# Antibody variants against an allophanate hydrolase C-terminal domain-containing protein

Target, a bacterial allophanate hydrolase C-terminal domain-containing protein: MDNLRMFVNGQAMSGGSLNTALAGARFLGPATTAPLYRFYSVRDEFPGLHPVGAGGHAVPGELYEVTYEILREHLLPGEPPELELGVIELADGSGTLSMRMRAEALRAPGVTDISEAGGWRAHLAGTGR

Starting antibody Fv, numbered sequentially along each chain: VH: QVQLVQSGAEVKKPGASVKLSCKASGFTSKYDYISWVRQAPGQGLEWMGEINPQYSRTNYAQKFQGRVTITADTSTSTAYMELSSLRSEDTAVYYCARESLYIIGGIATVISDGFDSWGQGTLVTVSS VL: DIQMTQSPSSLSASVGDKVTITCHASQGIGNKLAWYQQKPGKAPKPLIYAASNLRSGVPSRFSGGGSGADYTLTISSLQPEDFATYYCQQYYTLPHTFGQGTKVEIK

Backbone model:
Amino acid sequence: MDNLRMFVNGQAMSGGSLNTALAGARFLGPATTAPLYRFYSVRDEFPGLHPVGAGGHAVPGELYEVTYEILREHLLPGEPPELELGVIELADGSGTLSMRMRAEALRAPGVTDISEAGGWRAHLAGTGR
Amino acid sequence: QVQLVQSGAEVKKPGASVKLSCKASGFTSKYDYISWVRQAPGQGLEWMGEINPQYSRTNYAQKFQGRVTITADTSTSTAYMELSSLRSEDTAVYYCARESLYIIGGIATVISDGFDSWGQGTLVTVSS
Amino acid sequence: DIQMTQSPSSLSASVGDKVTITCHASQGIGNKLAWYQQKPGKAPKPLIYAASNLRSGVPSRFSGGGSGADYTLTISSLQPEDFATYYCQQYYTLPHTFGQGTKVEIK
């Protein structure tokens, strides 16, 4: 079974508090989603992408090579209930694995649309956190 | 076929450091990795670490974490490995080796074909 | 870390013999298994990648097989230039790890 390309856009990015879950995973470079997503902050603890078809935003993030074991043992078990594993489209038209925001979580308290911020790093810089 | 040419043999005293070079004929992809692998006399092969020269990202074997530093200069297509606090047990031939990753269709599968090129090796002798 | 164990550690064989070397990984490695040939004073020479794919220029008498955790290298009719030490290596996850080697000697 071959390894997988995974897009991360929050705390698992380089310099983020959860990047250690990607220890032993190879960095494949920065990337941006196709402009098909809204981007949400959940209690300013982590973000989530939500697909909208049209009129969305391109969201910056990073690509990693993950083994099946990294995905199963280190990434998915630590994911919050607001997120689910899915497939997203990148700006270059290719697909990749990524965590996505569950539709039912969009209405929860503490969820804020941050699509205009220009990504998670930009959002955190604006909050002073 | 990428060619890898390494720097010449080194003789060092215990406690010193050594910095070896590995010149590639070119880095052909942003997904190229240069690894360092050593072989003590009469022993097997031991992976020490790697670098992606495009992004300057490294991974080190736990045994060498804190003693090894791998760097690269993309303008000269050269990778370097520095090993500090040398001991007699570090006497070995040090090889560089190249691996490249490919991304293919579907859910963006990542493929590697392992090490496809090796340098000629550099003997490092650590003796008092 | 994934431990790689080769068997046998050494063997003696004659020209024309069939030689089989095994490599056991401490877990499944998804066919991310390479074989190298090394002669004294020389760098390892890539022979096989992805368990069974021959490198360019490697004679067809070499073949690789296996899956999961257990892999083989076979030389169907040993030639004088095949006396060397052979290493398996997993490249499924970091750190990359090698078998201890199998020395193939002249009988």

All structures and changes in binding described here were predicted by computation, with nothing measured at the bench.

## Heavy Tyr55Lys/Glu99Lys/Ala108Pro

Heavy Tyr55Lys/Glu99Lys/Ala108Pro was far inferior to the starting design by the score, and no reliable binding pose emerged. Originally, Tyr55 in CDR-H2 lay against target Phe27 through Pro30. In CDR-H3, Glu99 formed a salt bridge with target Arg26, and Ala108 made a backbone hydrogen bond with target Arg5. Lysine reverses the charge facing Arg26 and proline lacks a backbone NH, so either could have been damaging, as could losing the ring.

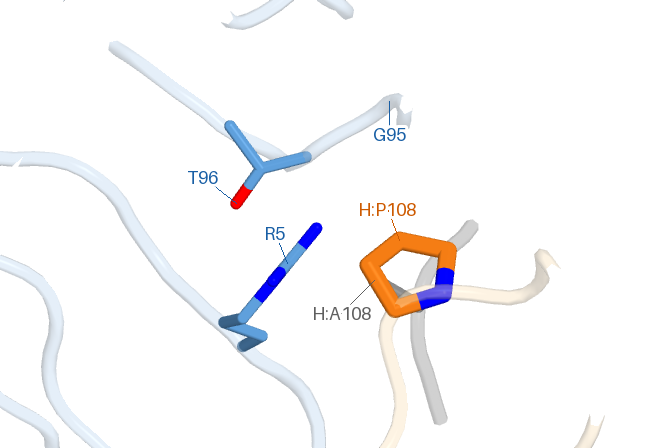
Heavy Ala108Pro laid onto the earlier pose near target Arg5, Gly95 and Thr96, with the old side chain gray, the new one orange and the target blue. Dashes in these pictures mark polar contacts in a single prediction; the text follows the consensus of the predictions, so the two can differ.

## Heavy Leu101Ala and light Tyr92Arg/Leu94Ile

By the score, heavy Leu101Ala with light Tyr92Arg/Leu94Ile was inferior. Shortening heavy Leu101 removed its packing against target Arg26, and heavy Ile107 lost target Leu97. In CDR-L3, Arg92 traded tyrosine's contacts with target Thr67 and Glu69 for a Glu69 salt bridge and hydrogen bonds to target Asn3. Light Ile94 kept Arg26 and added target Gly24. The new contacts apparently did not repay the lost packing.

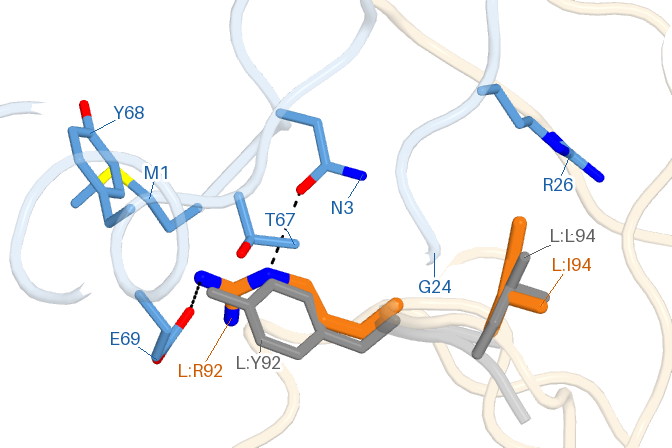
Light Tyr92Arg/Leu94Ile near target Asn3, Gly24, Arg26, Thr67 and Glu69.

## Heavy Glu99Arg/Ile107Met/Thr109Asn

Heavy Glu99Arg/Ile107Met/Thr109Asn proved far inferior by the score and could not be placed on the target with confidence. Ile107 had rested on target Leu97, and Thr109 on target Asp2. Their replacements could not be judged separately, but a second positive residue in place of Glu99 suggested that repulsion from target Arg26 was involved.

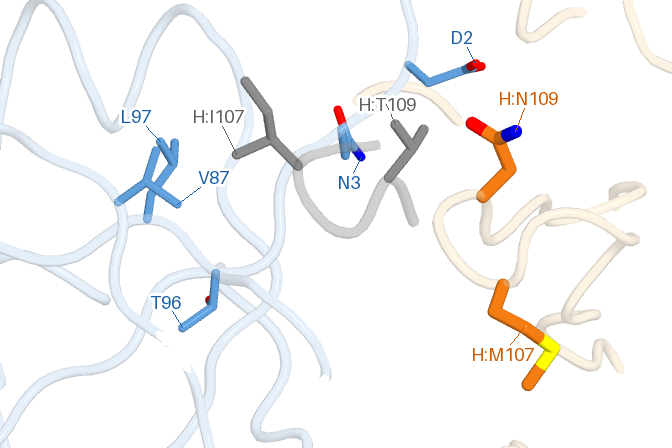
Heavy Ile107Met/Thr109Asn laid onto the earlier pose near target Asp2, Asn3, Thr96 and Leu97.

## Heavy Tyr55Arg and light Tyr92Met

The score put heavy Tyr55Arg with light Tyr92Met far below the starting design, again without a dependable pose. Heavy Tyr55 had covered target Phe27 through Pro30, an uncharged surface that may suit a ring better than a long, charged side chain. Methionine also lacks the hydroxyl that light Tyr92 could offer target Glu69, so the cause remained ambiguous.

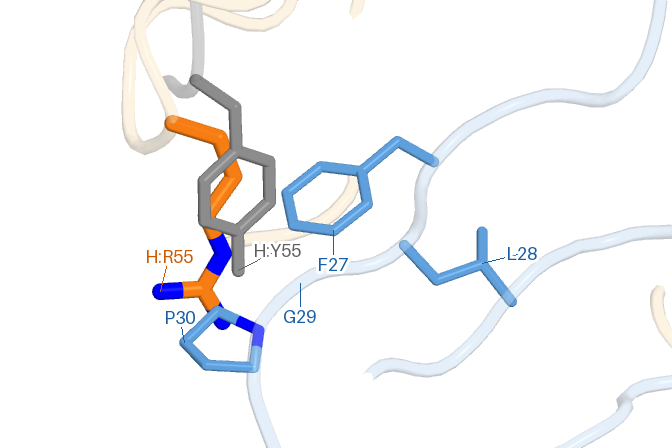
Heavy Tyr55Arg beside target Phe27, Leu28, Gly29 and Pro30.

## Heavy Tyr33Phe/Ile107Thr and light Gly30Ser

Heavy Tyr33Phe/Ile107Thr with light Gly30Ser was superior by the score and became the working design. In CDR-H1, Phe33 still packed against target Arg26 but gave up the hydrogen bond to the target Phe27 backbone. Heavy Thr107 left target Leu97 and only grazed target Arg5 and Gly95, while heavy Ala108 lost its packing on Arg5. In CDR-L1, Ser30 settled against target Met1, which glycine had hardly reached. That may have helped, but the contacts did not clearly explain the gain.

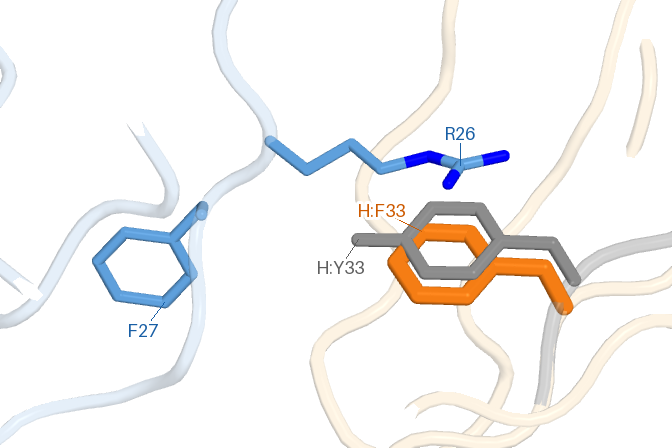
Heavy Tyr33Phe beside target Arg26 and Phe27.

## Heavy Gly105Glu/Ala108Val

Adding heavy Gly105Glu/Ala108Val gave a variant superior by the score, and both replacements joined the working design. Val108 kept alanine's backbone bond with target Arg5 and its contact with target Thr96, and also reached target Leu97. Valine favors extended backbones and adds nonpolar surface, which plausibly suited these target strands. Position 105 had no lasting target contact before or after, though an indirect contribution remained possible.

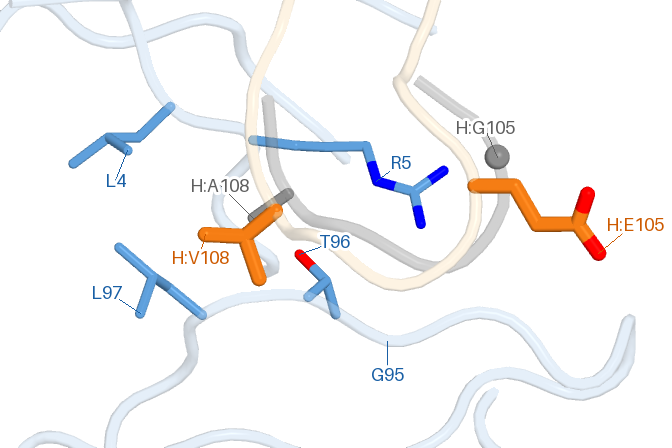
Heavy Ala108Val and Gly105Glu with target Arg5, Thr96 and Leu97.

## Heavy Arg57Tyr/Val108Gln and light Tyr92Asp

Heavy Arg57Tyr/Val108Gln with light Tyr92Asp scored as far inferior to the working design. In CDR-H2, Tyr57 kept target Phe27 and reached target Pro30 but lost arginine's hydrogen bond to target Ser14. Heavy Gln108 exchanged the target Leu97 contact for extra hydrogen bonds to target Arg5 and Gly95. Light Asp92 bonded to target Asn3, which tyrosine had only brushed.

Elsewhere, heavy Tyr55 lost target Phe27 and Leu28, although heavy Lys30, Tyr31 and Phe33 gained contacts. Polar bonds must repay the cost of shedding water, and these seemingly could not offset the losses.

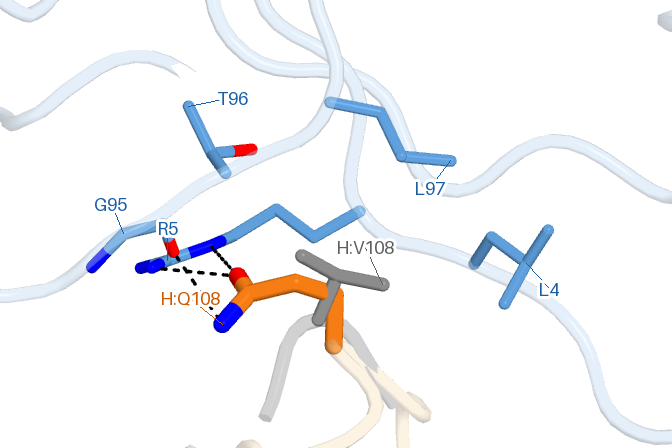
Heavy Val108Gln near target Arg5, Gly95, Thr96 and Leu97.

## Heavy Phe33Tyr/Val108Ala and light Ser30Gly

Three reversions, heavy Phe33Tyr/Val108Ala and light Ser30Gly, left the design inferior by the score. Heavy Tyr33 recovered its bond to the target Phe27 backbone, but heavy Ala108 lost the packing on target Thr96 and Leu97. Light Gly30 retained only a backbone bond with target Met1. Together, the two small packing sites seemed worth more than the restored hydrogen bond.

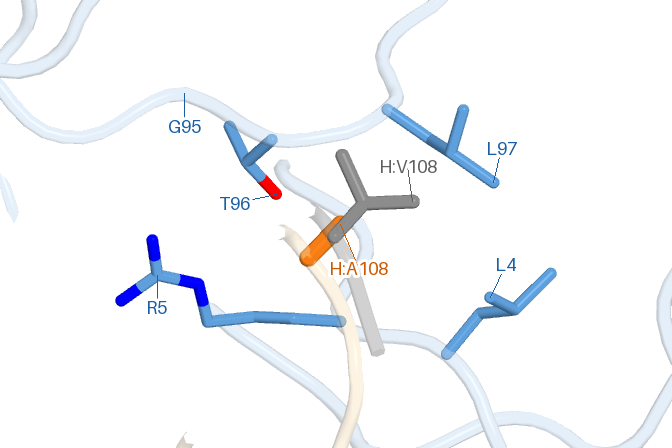
Heavy Val108Ala near target Arg5, Thr96 and Leu97.

## Heavy Ser56Gly/Arg57His

Heavy Ser56Gly/Arg57His was about level by the score, so the working design stayed as it was. Position 56 had no persistent target contact with either residue. His57 stayed against target Phe27 but dropped the hydrogen bond to target Ser14, suggesting that this bond was dispensable here.

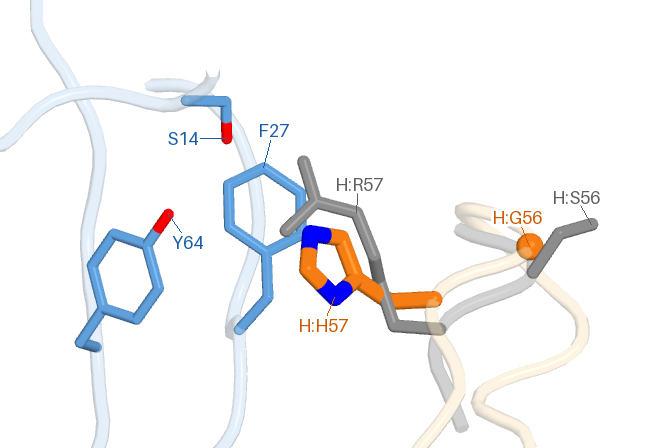
Heavy Arg57His and Ser56Gly near target Ser14, Phe27 and Tyr64.

## Heavy Tyr31Trp/Glu50Lys

With heavy Tyr31Trp/Glu50Lys, the result was far inferior by the score. In CDR-H1, Trp31 kept the packing on target Leu28 and added a bond to its backbone, while heavy Arg57 gained one to target Tyr64. However, Lys50 in CDR-H2 lost the salt bridge to target Arg26 and scarcely met it, and light His96 lost its Arg26 bond too. The charge reversal was the likelier cause.

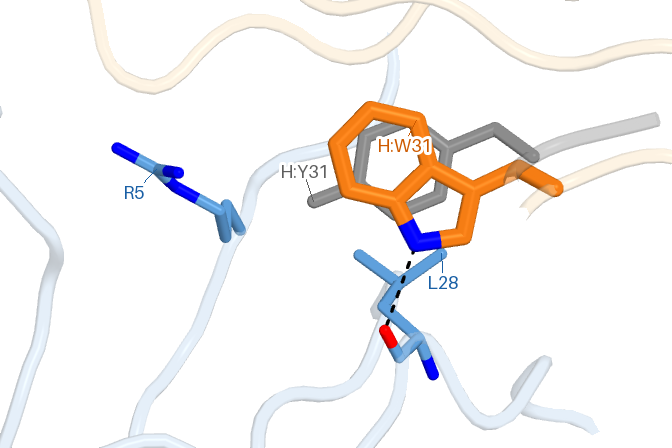
Heavy Tyr31Trp near target Arg5 and Leu28.

## Heavy Phe33Asn/Glu99Tyr

The heavy Phe33Asn/Glu99Tyr variant was far inferior by the score and adopted a different pose. Both original residues had engaged target Arg26, one by packing and one by charge. Now Asn33 bonded to target Thr20, and Tyr99 found no stable partner. Removing two supports for Arg26 probably cost the antibody its anchor.

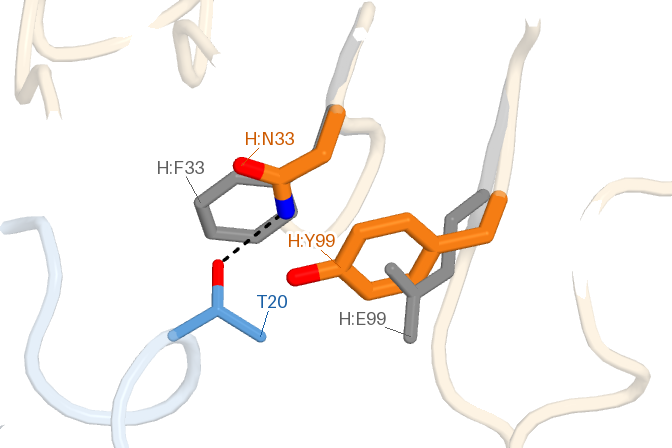
Heavy Phe33Asn/Glu99Tyr near target Thr20, with the old binder laid onto the new pose.

## Heavy Tyr31Gln/Val110Asp

Heavy Tyr31Gln/Val110Asp came out inferior by the score. Gln31 kept target Leu28 and bonded to its backbone. In CDR-H3, Val110 had packed against target Arg5 and Glu65. Asp110 preserved the backbone bond with target Asn3 and formed a salt bridge with Arg5, but sat close to the like charge of Glu65. Heavy Leu101 also lost target Arg26. These costs may have outweighed the salt bridge and new hydrogen bonds from heavy Arg57, Thr107 and Thr109.

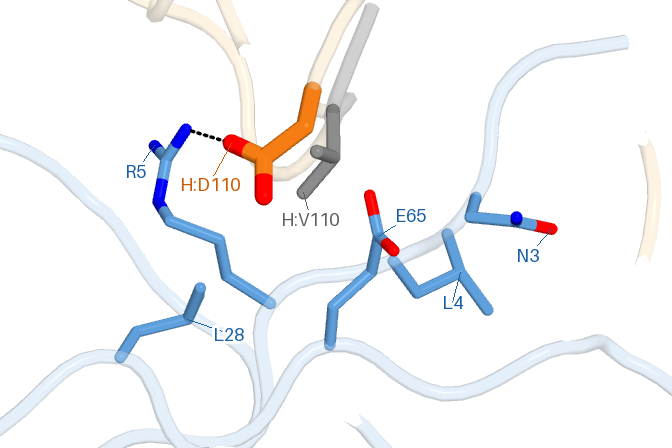
Heavy Val110Asp near target Asn3, Arg5 and Glu65.

## Heavy Tyr55His/Ile103Val

By the score, heavy Tyr55His/Ile103Val was superior, and it became the working design. His55 kept a ring against target Phe27, Gly29 and Pro30 while releasing Leu28. In CDR-H3, Val103 packed on target Arg5 as isoleucine had. Heavy Arg57 gained a hydrogen bond to target Tyr64, and light His96 lost its bond to target Arg26. The smaller side chains may have eased the fit, but the contacts offered no clear explanation.

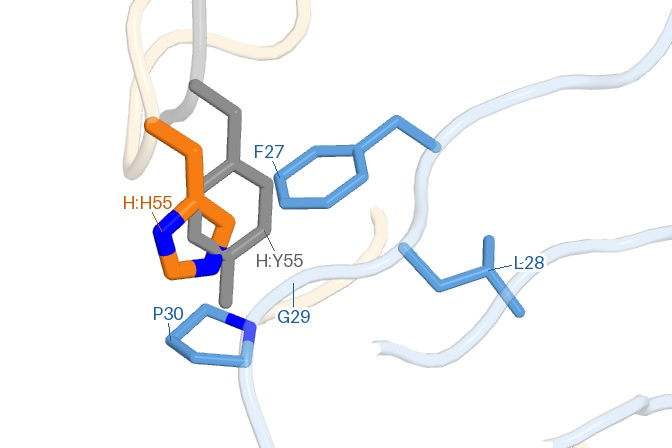
Heavy Tyr55His beside target Phe27, Leu28, Gly29 and Pro30.

## Heavy Arg57Tyr/Asn59Glu

Heavy Arg57Tyr/Asn59Glu ranked as inferior by the score. Tyr57 kept target Phe27 but lost the hydrogen bonds to target Ser14 and Tyr64. Nearby, Glu59 lost asparagine's faint contact with target Ala25 and Arg26 and formed no salt bridge. Heavy Lys30 paired with target Asp92 but also approached the like charge of target Arg5. Since histidine had been tolerated at position 57, the lost bonds were probably only part of the story.

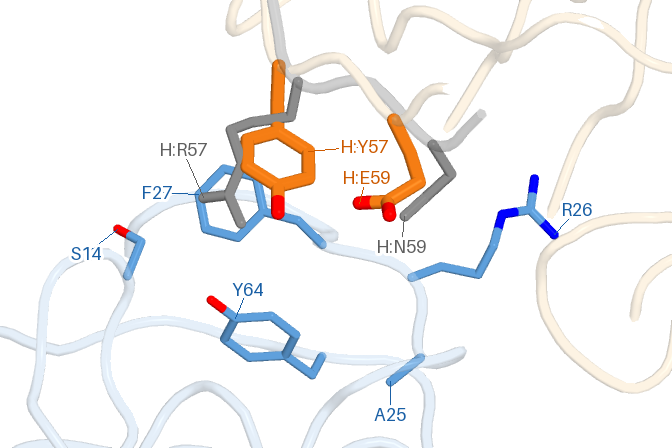
Heavy Arg57Tyr/Asn59Glu near target Ser14, Ala25, Arg26, Phe27 and Tyr64.

## The final design and what the target wants

The best design carried heavy Tyr33Phe/Tyr55His/Ile103Val/Gly105Glu/Ile107Thr/Ala108Val and light Gly30Ser. It was far superior to the start by the score, with a confidently predicted interface.

Final sequence: VH: QVQLVQSGAEVKKPGASVKLSCKASGFTSKYDFISWVRQAPGQGLEWMGEINPQHSRTNYAQKFQGRVTITADTSTSTAYMELSSLRSEDTAVYYCARESLYVIEGTVTVISDGFDSWGQGTLVTVSS VL: DIQMTQSPSSLSASVGDKVTITCHASQGISNKLAWYQQKPGKAPKPLIYAASNLRSGVPSRFSGGGSGADYTLTISSLQPEDFATYYCQQYYTLPHTFGQGTKVEIK

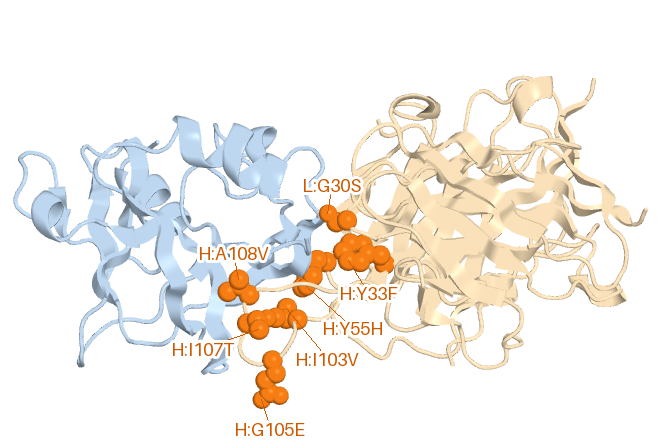
The whole final complex, with the target pale blue, the binder pale orange and side chains that differ from the start as orange spheres.

The predictions favored surrounding target Arg26 with acids at heavy 50 and 99, an aromatic ring at heavy 33, and leucines at heavy 101 and light 94. Along target Phe27 to Pro30, they favored rings at heavy 31 and 55, with arginine or histidine at heavy 57.

At the target's N-terminal end, the preferred arrangement paired the CDR-H3 backbone with target Asn3 and Arg5. Valines at heavy 103, 108 and 110 supplied compact packing on target Arg5, Glu65, Thr96 and Leu97, while light Ser30 met target Met1 and light Lys32 paired with target Asp2.

The predictions argued against losing either acid facing Arg26, and against lysine or arginine at heavy 55, tyrosine at heavy 57, proline or glutamine at heavy 108, an acid at heavy 110, and replacing light Tyr92. Because replacements always came in groups, these preferences were inferences, but extra polar contacts repeatedly failed to improve predicted binding when packing or an Arg26 salt bridge was lost with them.